# Designing a nanobody against ribose 5-phosphate isomerase B

A proline set in a helix, among acidic and small nonpolar neighbours, marks this site on bacterial ribose 5-phosphate isomerase B. All structures and outcomes here are computed predictions, plausible but untested by experiment.

Target sequence: MKIAIGADHGGYRLKDELVPIIEALGHEIEDVGCSCEQSVDYPDYALPVCEMVTSGKADRGILICGTGIGMSIAANKYPGIRCALVHDMFSAKATREHNDTNVLAMGERVIGPGVAAEIVKIWLETPFSNADRHIGRVNKVMELEKRFTVHP

Starting nanobody: QVQLVESGGGLVQAGGSLRLSCAASGLTISRHPLGWFRQAPGKEREFVAAISRGGLTFYADSVKGRFTISRDNSKNTQYLQMNSLKPEDTAVYYCAASSRAKVFKPEYYDYWGQGTQVTVSS

Co-folded model of the target and the binder:
Amino acid sequence: MKIAIGADHGGYRLKDELVPIIEALGHEIEDVGCSCEQSVDYPDYALPVCEMVTSGKADRGILICGTGIGMSIAANKYPGIRCALVHDMFSAKATREHNDTNVLAMGERVIGPGVAAEIVKIWLETPFSNADRHIGRVNKVMELEKRFTVHP
Amino acid sequence: QVQLVESGGGLVQAGGSLRLSCAASGLTISRHPLGWFRQAPGKEREFVAAISRGGLTFYADSVKGRFTISRDNSKNTQYLQMNSLKPEDTAVYYCAASSRAKVFKPEYYDYWGQGTQVTVSS
């Protein structure tokens, strides 16, 4: 698959460890940054990942900050994104099977690189179940977005 | 100015061992992914091994279990320990350093050594 990945200064080290792991799994990866220690604003790195996912330039996105929480909030503001904040392997599988999540968020200060690598592996390899109940629930989630998005 | 200098190449019998060294100047190796590539006559440069900024190691399938990449940050030097060498390992070996997290292709690397010849006789 094509994977977009981004991080702020609080997550860039974990991002840099995950990039070669994702490549080793056979995926193409687009790293939008950041790659520096300087303080940056996490929404600025969420935006290009979300753009790539919704435009089809990437199949899925991964976002990392200190806790992952800011990235998950920012990504979920972007129309068409279903971002899961995940810090355990059970949730990594469940959010793919049940929620058809297209962006994963994690916190470098919350989990170590070993757990993060296993989460990413599971999340990337797990297909959406396509069960009728889950399709219906995902559609209701996307209908909430339509209802409350302001259009010109 | 960044410079990478390989040493330790040479002629060795099949089944033998060599240790390649790559001394860096002008950059701090602990802040860069590091790699080893090789090129046999008539072939393209191919991935051998890499070590991420954080110390995670990766190997080509053809060398797994036989080769070990490492680094010594205090000496600003990376190493490739090559064991159980085969005639197929004969190539010019290059060390490299990247400013990005990707490690598996030559185009990801910004800095290269001059290469050192490794020849494995049968």

Numbering runs sequentially along each chain, without an antibody scheme. The proline is the target's P20. In the nanobody's CDR2 loop, S52 and the backbone of G54 hydrogen-bond to target E17, R53 forms a salt bridge with target D16, L56 rests on target I21, and F58 covers target P20, I21 and A24.

In CDR3, A101 lies against target D16 and V19, while K102 meets target E23 and I29 and hydrogen-bonds to the latter's backbone. The backbone of V103 hydrogen-bonds to target E23, and F104 covers target P20, E23 and A24. Every mutation is made in the nanobody, starting from the baseline, the best design so far.

1. Assume R53N and F104T are introduced. Is binding predicted to drop? Yes, sharply, and the model cannot place the variant reliably. Asparagine lacks the charge that pairs R53 with target D16, and threonine offers much less nonpolar surface to target P20, E23 and A24. Either loss could be responsible.

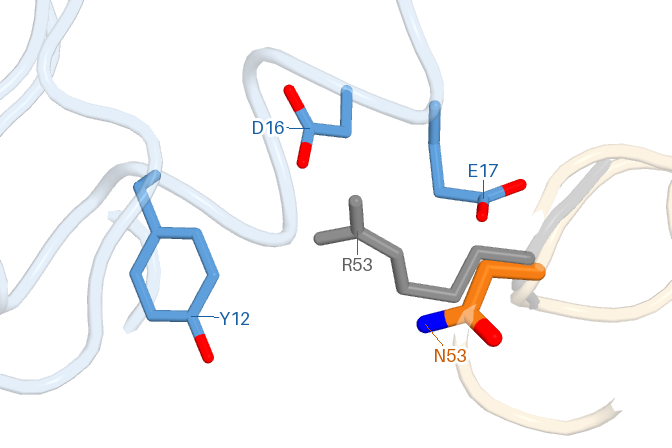
R53N is overlaid on the baseline pose near target Y12, D16 and E17, with the old side chain gray, the new one orange and target residues blue. Only one of the repeated predictions is pictured each time, with dashes for its possible hydrogen bonds; the text goes by what most predictions agree on, which may be fewer bonds.

2. What do R31D and S52T do to binding? They are predicted to strengthen it, and both enter the baseline. Position 31, in CDR1, has no lasting target contact before or after. T52 keeps the hydrogen bond to target E17 and adds a methyl group, while V103 loses its backbone bond to target E23. These contacts do not explain the gain.

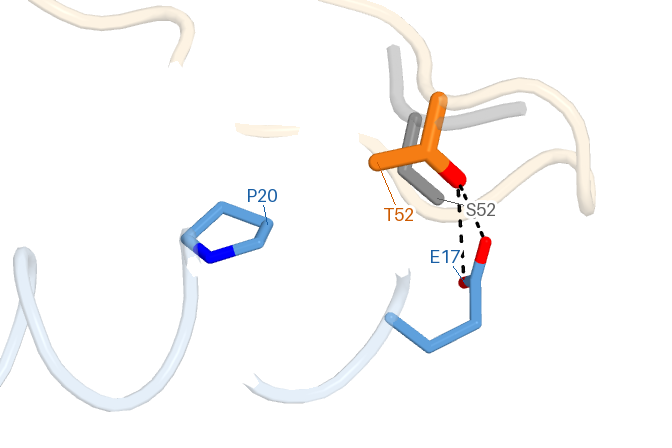
S52T is shown with target E17 and P20.

3. If the G54K and F58R variant were made, would it lose grip on the target? Yes, its predicted grip loosens greatly, leaving no dependable pose. Lysine adds a long side chain where the loop's backbone bonds to target E17, and arginine brings charge to the nonpolar patch of target P20, I21 and A24. Crowding and the cost of burying charge are both plausible causes.

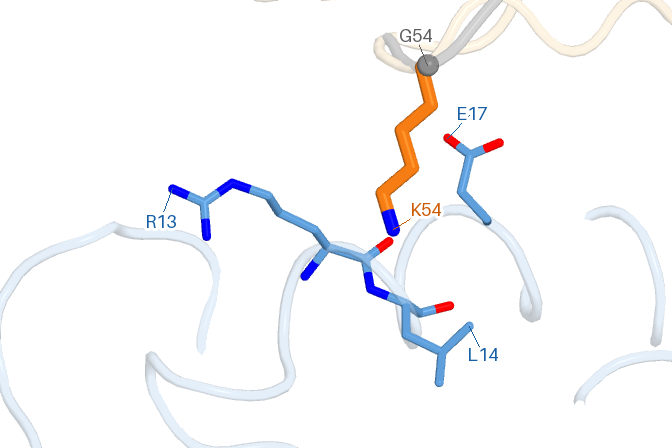
G54K is overlaid on the baseline pose near target R13, L14 and E17.

4. Assume F58Y and F104I are introduced. Is binding predicted to drop? Yes, steeply, and the binding position becomes uncertain. Both phenylalanines lie against target P20 and A24. One gains a hydroxyl and the other gives way to a branched chain, so shape may matter here as well as nonpolar character.

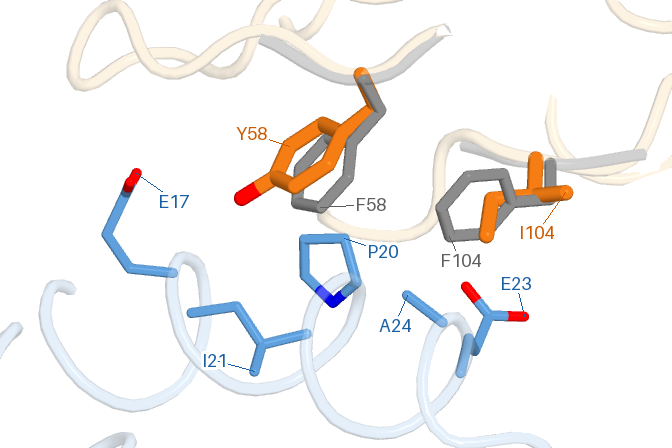
F58Y and F104I are overlaid on the baseline pose beside target P20, I21, E23 and A24.

5. What do L56V and F58R do to binding? They greatly weaken it in the model, which finds no convincing arrangement. The shorter valine may fall short of target I21, and arginine again replaces a ring on nonpolar surface. F58R is a suspect, although it has a partner mutation each time.

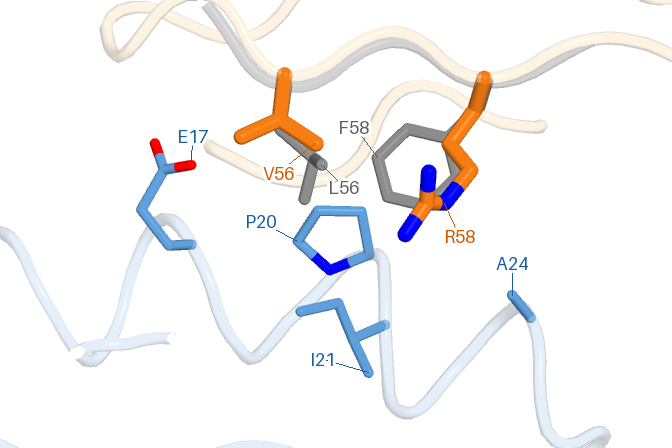
F58R and L56V are overlaid on the baseline pose beside target E17, P20, I21 and A24.

6. If the G54Y and F58W variant were made, would it lose grip? Yes, its modelled grip is far looser and its placement unreliable. Both mutations add bulk, one beside target E17 and the other over target P20, I21 and A24. There may be too little room for either larger residue.

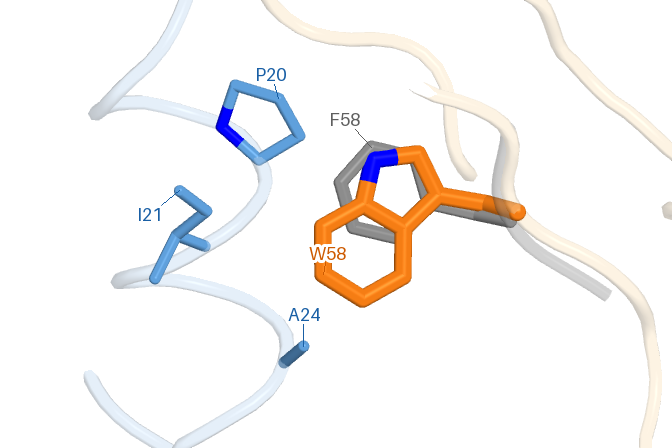
F58W is shown with target P20, I21 and A24.

7. Assume G54A and F104I are introduced. Is binding predicted to drop? Yes, by a wide margin, with no clear pose. Glycine allows backbone angles that even alanine disfavors, which may matter for the bond to target E17. Isoleucine, meanwhile, cannot present a flat ring to target P20, E23 and A24. The two effects cannot be separated.

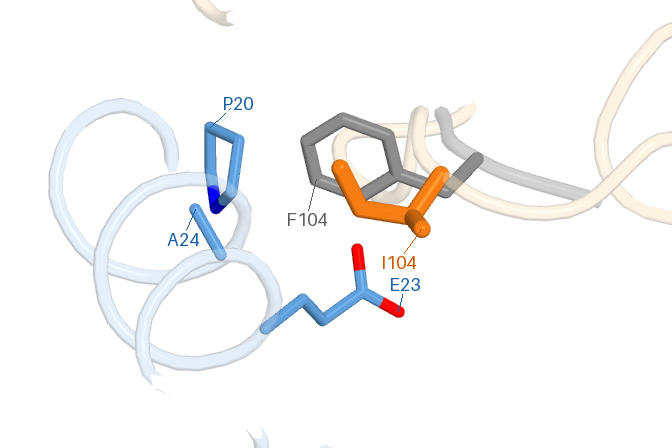
F104I is shown with target P20, E23 and A24.

8. What do L56F and F58Y do to binding? They weaken predicted binding, though less than the earlier setbacks do. F56 meets target E17 and P113 instead of I21, and Y58 keeps target P20 and A24 but also leaves I21. Uncovering that nonpolar side chain is a likely cost. Since Y58 can still sit on the target here, F104I probably contributes to the larger drop in trial 4.

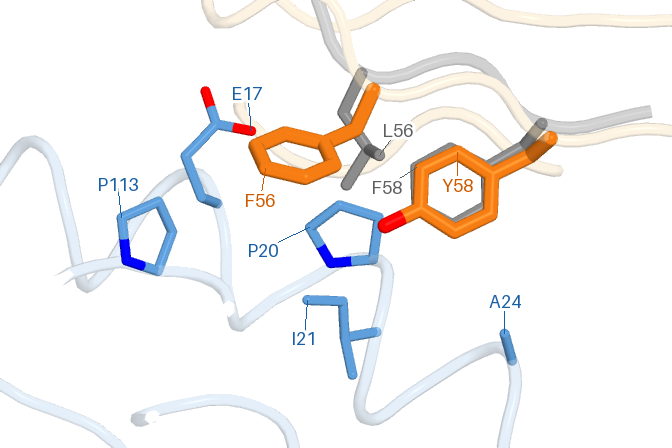
F58Y and L56F are shown with target E17, P20, I21, A24 and P113.

9. If the T52V and R53F variant were made, would it lose grip? Yes, a much looser grip is predicted, and the pose is unresolved. Valine resembles threonine in shape but has no hydroxyl to offer target E17. R53 only grazes target Y12, D16 and E17 in this baseline, so the missing hydroxyl is a tempting explanation, but a nonpolar ring beside two acids could also hurt.

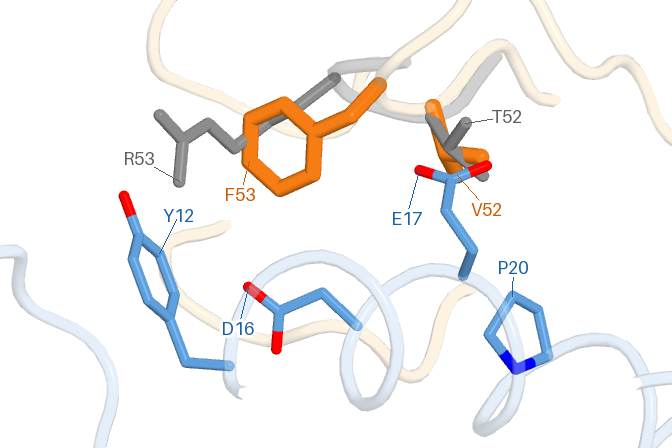
R53F and T52V are overlaid on the baseline pose near target Y12, D16, E17 and P20.

10. Assume S98A and V103I are introduced. Is binding predicted to drop? No, it is predicted to rise, and both mutations join the baseline. V103 only brushes target P20 and E23, whereas isoleucine, one carbon larger, settles against P20. That packing may explain the gain. Position 98, also in CDR3, makes no sustained target contact either way, but could help indirectly.

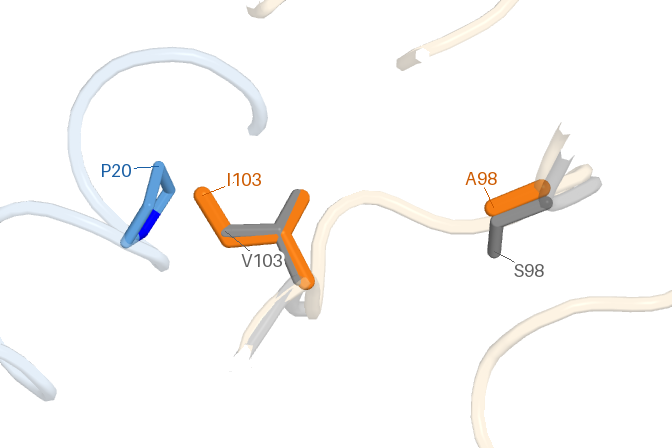
V103I and S98A are shown with target P20.

11. What do L56I and Y108E do to binding? They strengthen it in the model, and both are carried forward. The contacts do not show why. Where L56 rests on target I21, I56 only skims E17 and I21. In CDR3, a tyrosine that hardly reaches target E23 becomes a glutamate close to it, a pairing that would ordinarily repel.

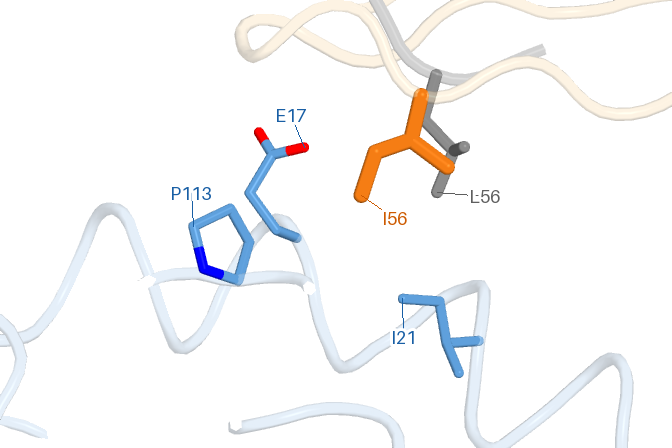
L56I is shown with target E17, I21 and P113.

12. If the I56Y and I103R variant were made, would it lose grip? Yes, its computed grip loosens severely, and no trustworthy pose emerges. Tyrosine puts a large ring near target E17 and I21, recalling F56 in trial 8. Arginine replaces a compact nonpolar contact on target P20 with a long, charged chain. Either may fit poorly.

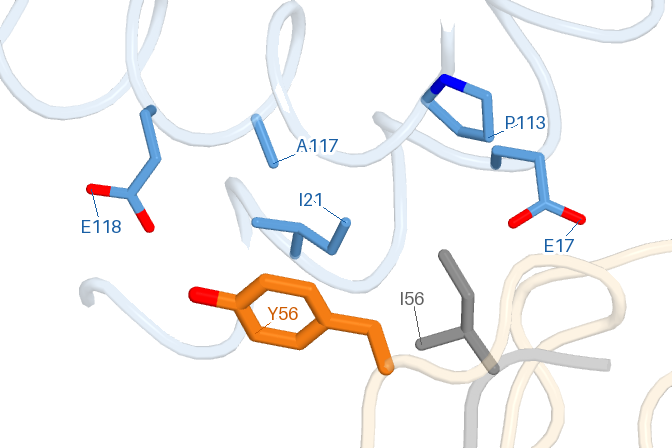
I56Y is shown with target E17, I21, P113, A117 and E118.

13. Assume T52N and F104M are introduced. Is binding predicted to drop? Yes, heavily, with the nanobody's position left in doubt. Asparagine can hydrogen-bond, but perhaps not with the geometry that target E17 needs. Methionine is nonpolar but flexible, and may cover target P20, E23 and A24 less well than a rigid ring.

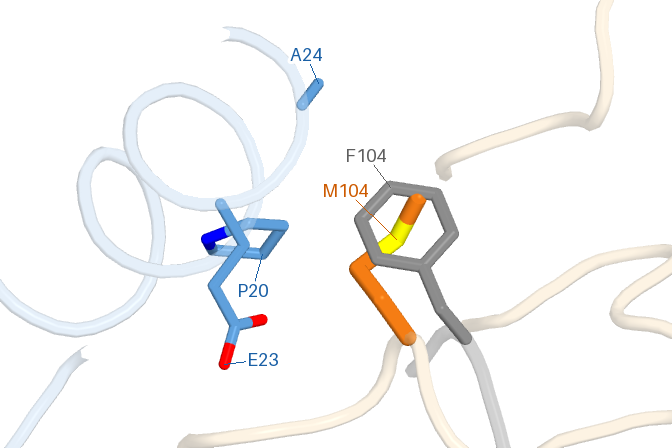
F104M is shown with target P20, E23 and A24.

14. What do F58K and F104W do to binding? They are predicted to weaken it greatly, and the new contacts cannot be read reliably. Both rings over target P20 and A24 change at once. Lysine brings charge to a nonpolar patch, and tryptophan, though aromatic, may be too large.

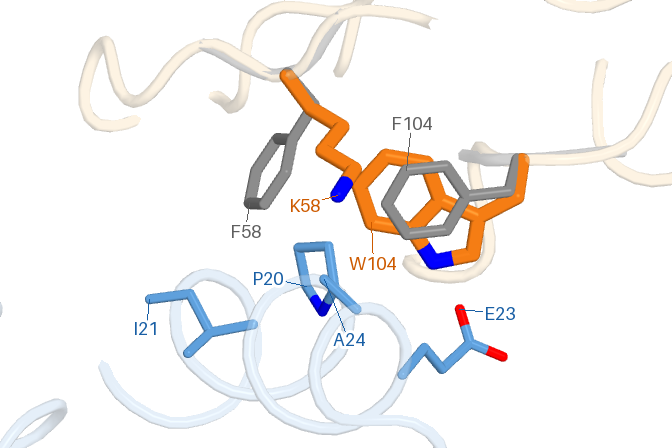
F104W and F58K are overlaid on the baseline pose beside target P20, I21, E23 and A24.

15. If the F58N and I103V variant were made, would it lose grip? Yes, its expected grip is far weaker, without a settled pose. The return to valine presumably gives up some packing on target P20, but earlier baselines sit on the target with V103. Suspicion therefore falls more on the small, polar asparagine replacing the ring over target P20, I21 and A24.

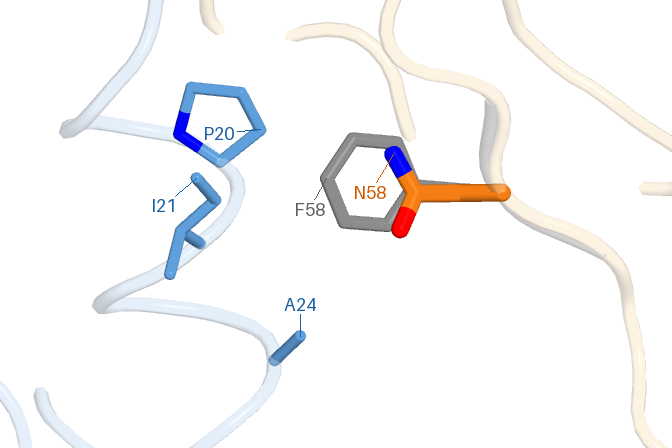
F58N is overlaid on the baseline pose beside target P20, I21 and A24.

16. Assume R53K and G54D are introduced. Is binding predicted to drop? Yes, drastically, and the model is unsure where the variant sits. In this baseline R53 lies near the likewise positive target R13, and lysine keeps that charge. Aspartate adds an acid where the backbone bonds to target E17, so repulsion or loop strain is plausible.

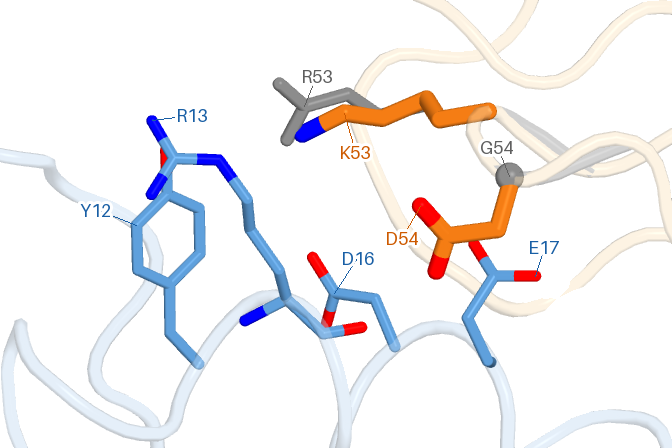
R53K and G54D are overlaid on the baseline pose near target Y12, R13, D16 and E17.

17. What do R53E and G54R do to binding? They weaken predicted binding greatly, leaving no credible pose. Glutamate might attract target R13, but target D16 and E17 are also nearby. Arginine might attract those acids, yet every variant that replaces G54 fares badly, whatever the new charge. That suggests a need for glycine's small size or flexibility, though no trial isolates it.

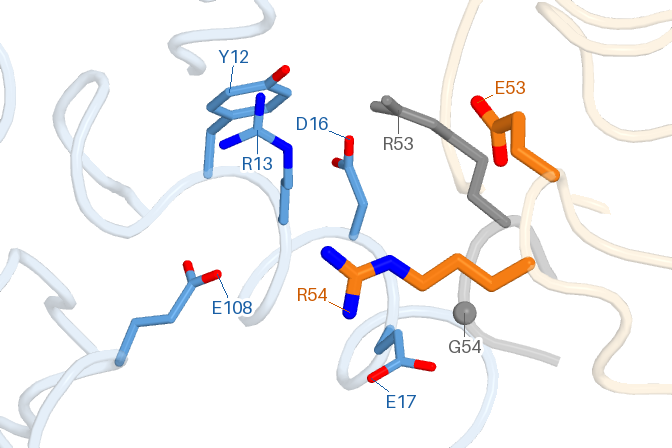
G54R and R53E are shown with target Y12, R13, D16 and E17.

The best design is the baseline from trial 11, which carries R31D, S52T, L56I, S98A, V103I and Y108E. It is predicted to bind far better than the start, and its interface is modelled with confidence.

Final nanobody: QVQLVESGGGLVQAGGSLRLSCAASGLTISDHPLGWFRQAPGKEREFVAAITRGGITFYADSVKGRFTISRDNSKNTQYLQMNSLKPEDTAVYYCAAASRAKIFKPEEYDYWGQGTQVTVSS

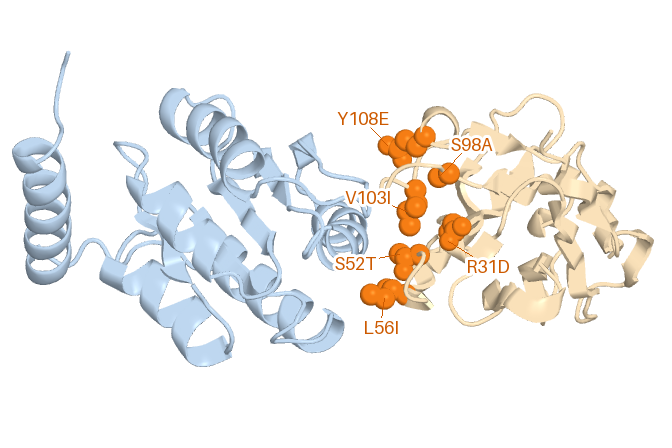
The final complex is shown with the target pale blue, the nanobody pale orange and the side chains that differ from the start as orange spheres.

The predictions favor a binder that covers target P20 and its neighbours with closely fitting nonpolar side chains: phenylalanine at 58 and 104, and isoleucine at 103. They also favor hydrogen bonds to target E17 from a small hydroxyl-bearing residue at 52 and a glycine backbone at 54, with leucine or isoleucine at 56 near target I21. The binder's A101 and K102 extend the interface to target D16, V19, E23 and I29, though neither is varied.

The predictions disfavor variants that replace either phenylalanine, add a side chain at 54, put a ring at 56 or bring charge to 58 or 103. Charge matching alone is a poor guide, since the best design keeps R53 near target R13 and E108 near target E23. Because the mutations all come in pairs, each preference at a single position remains an inference.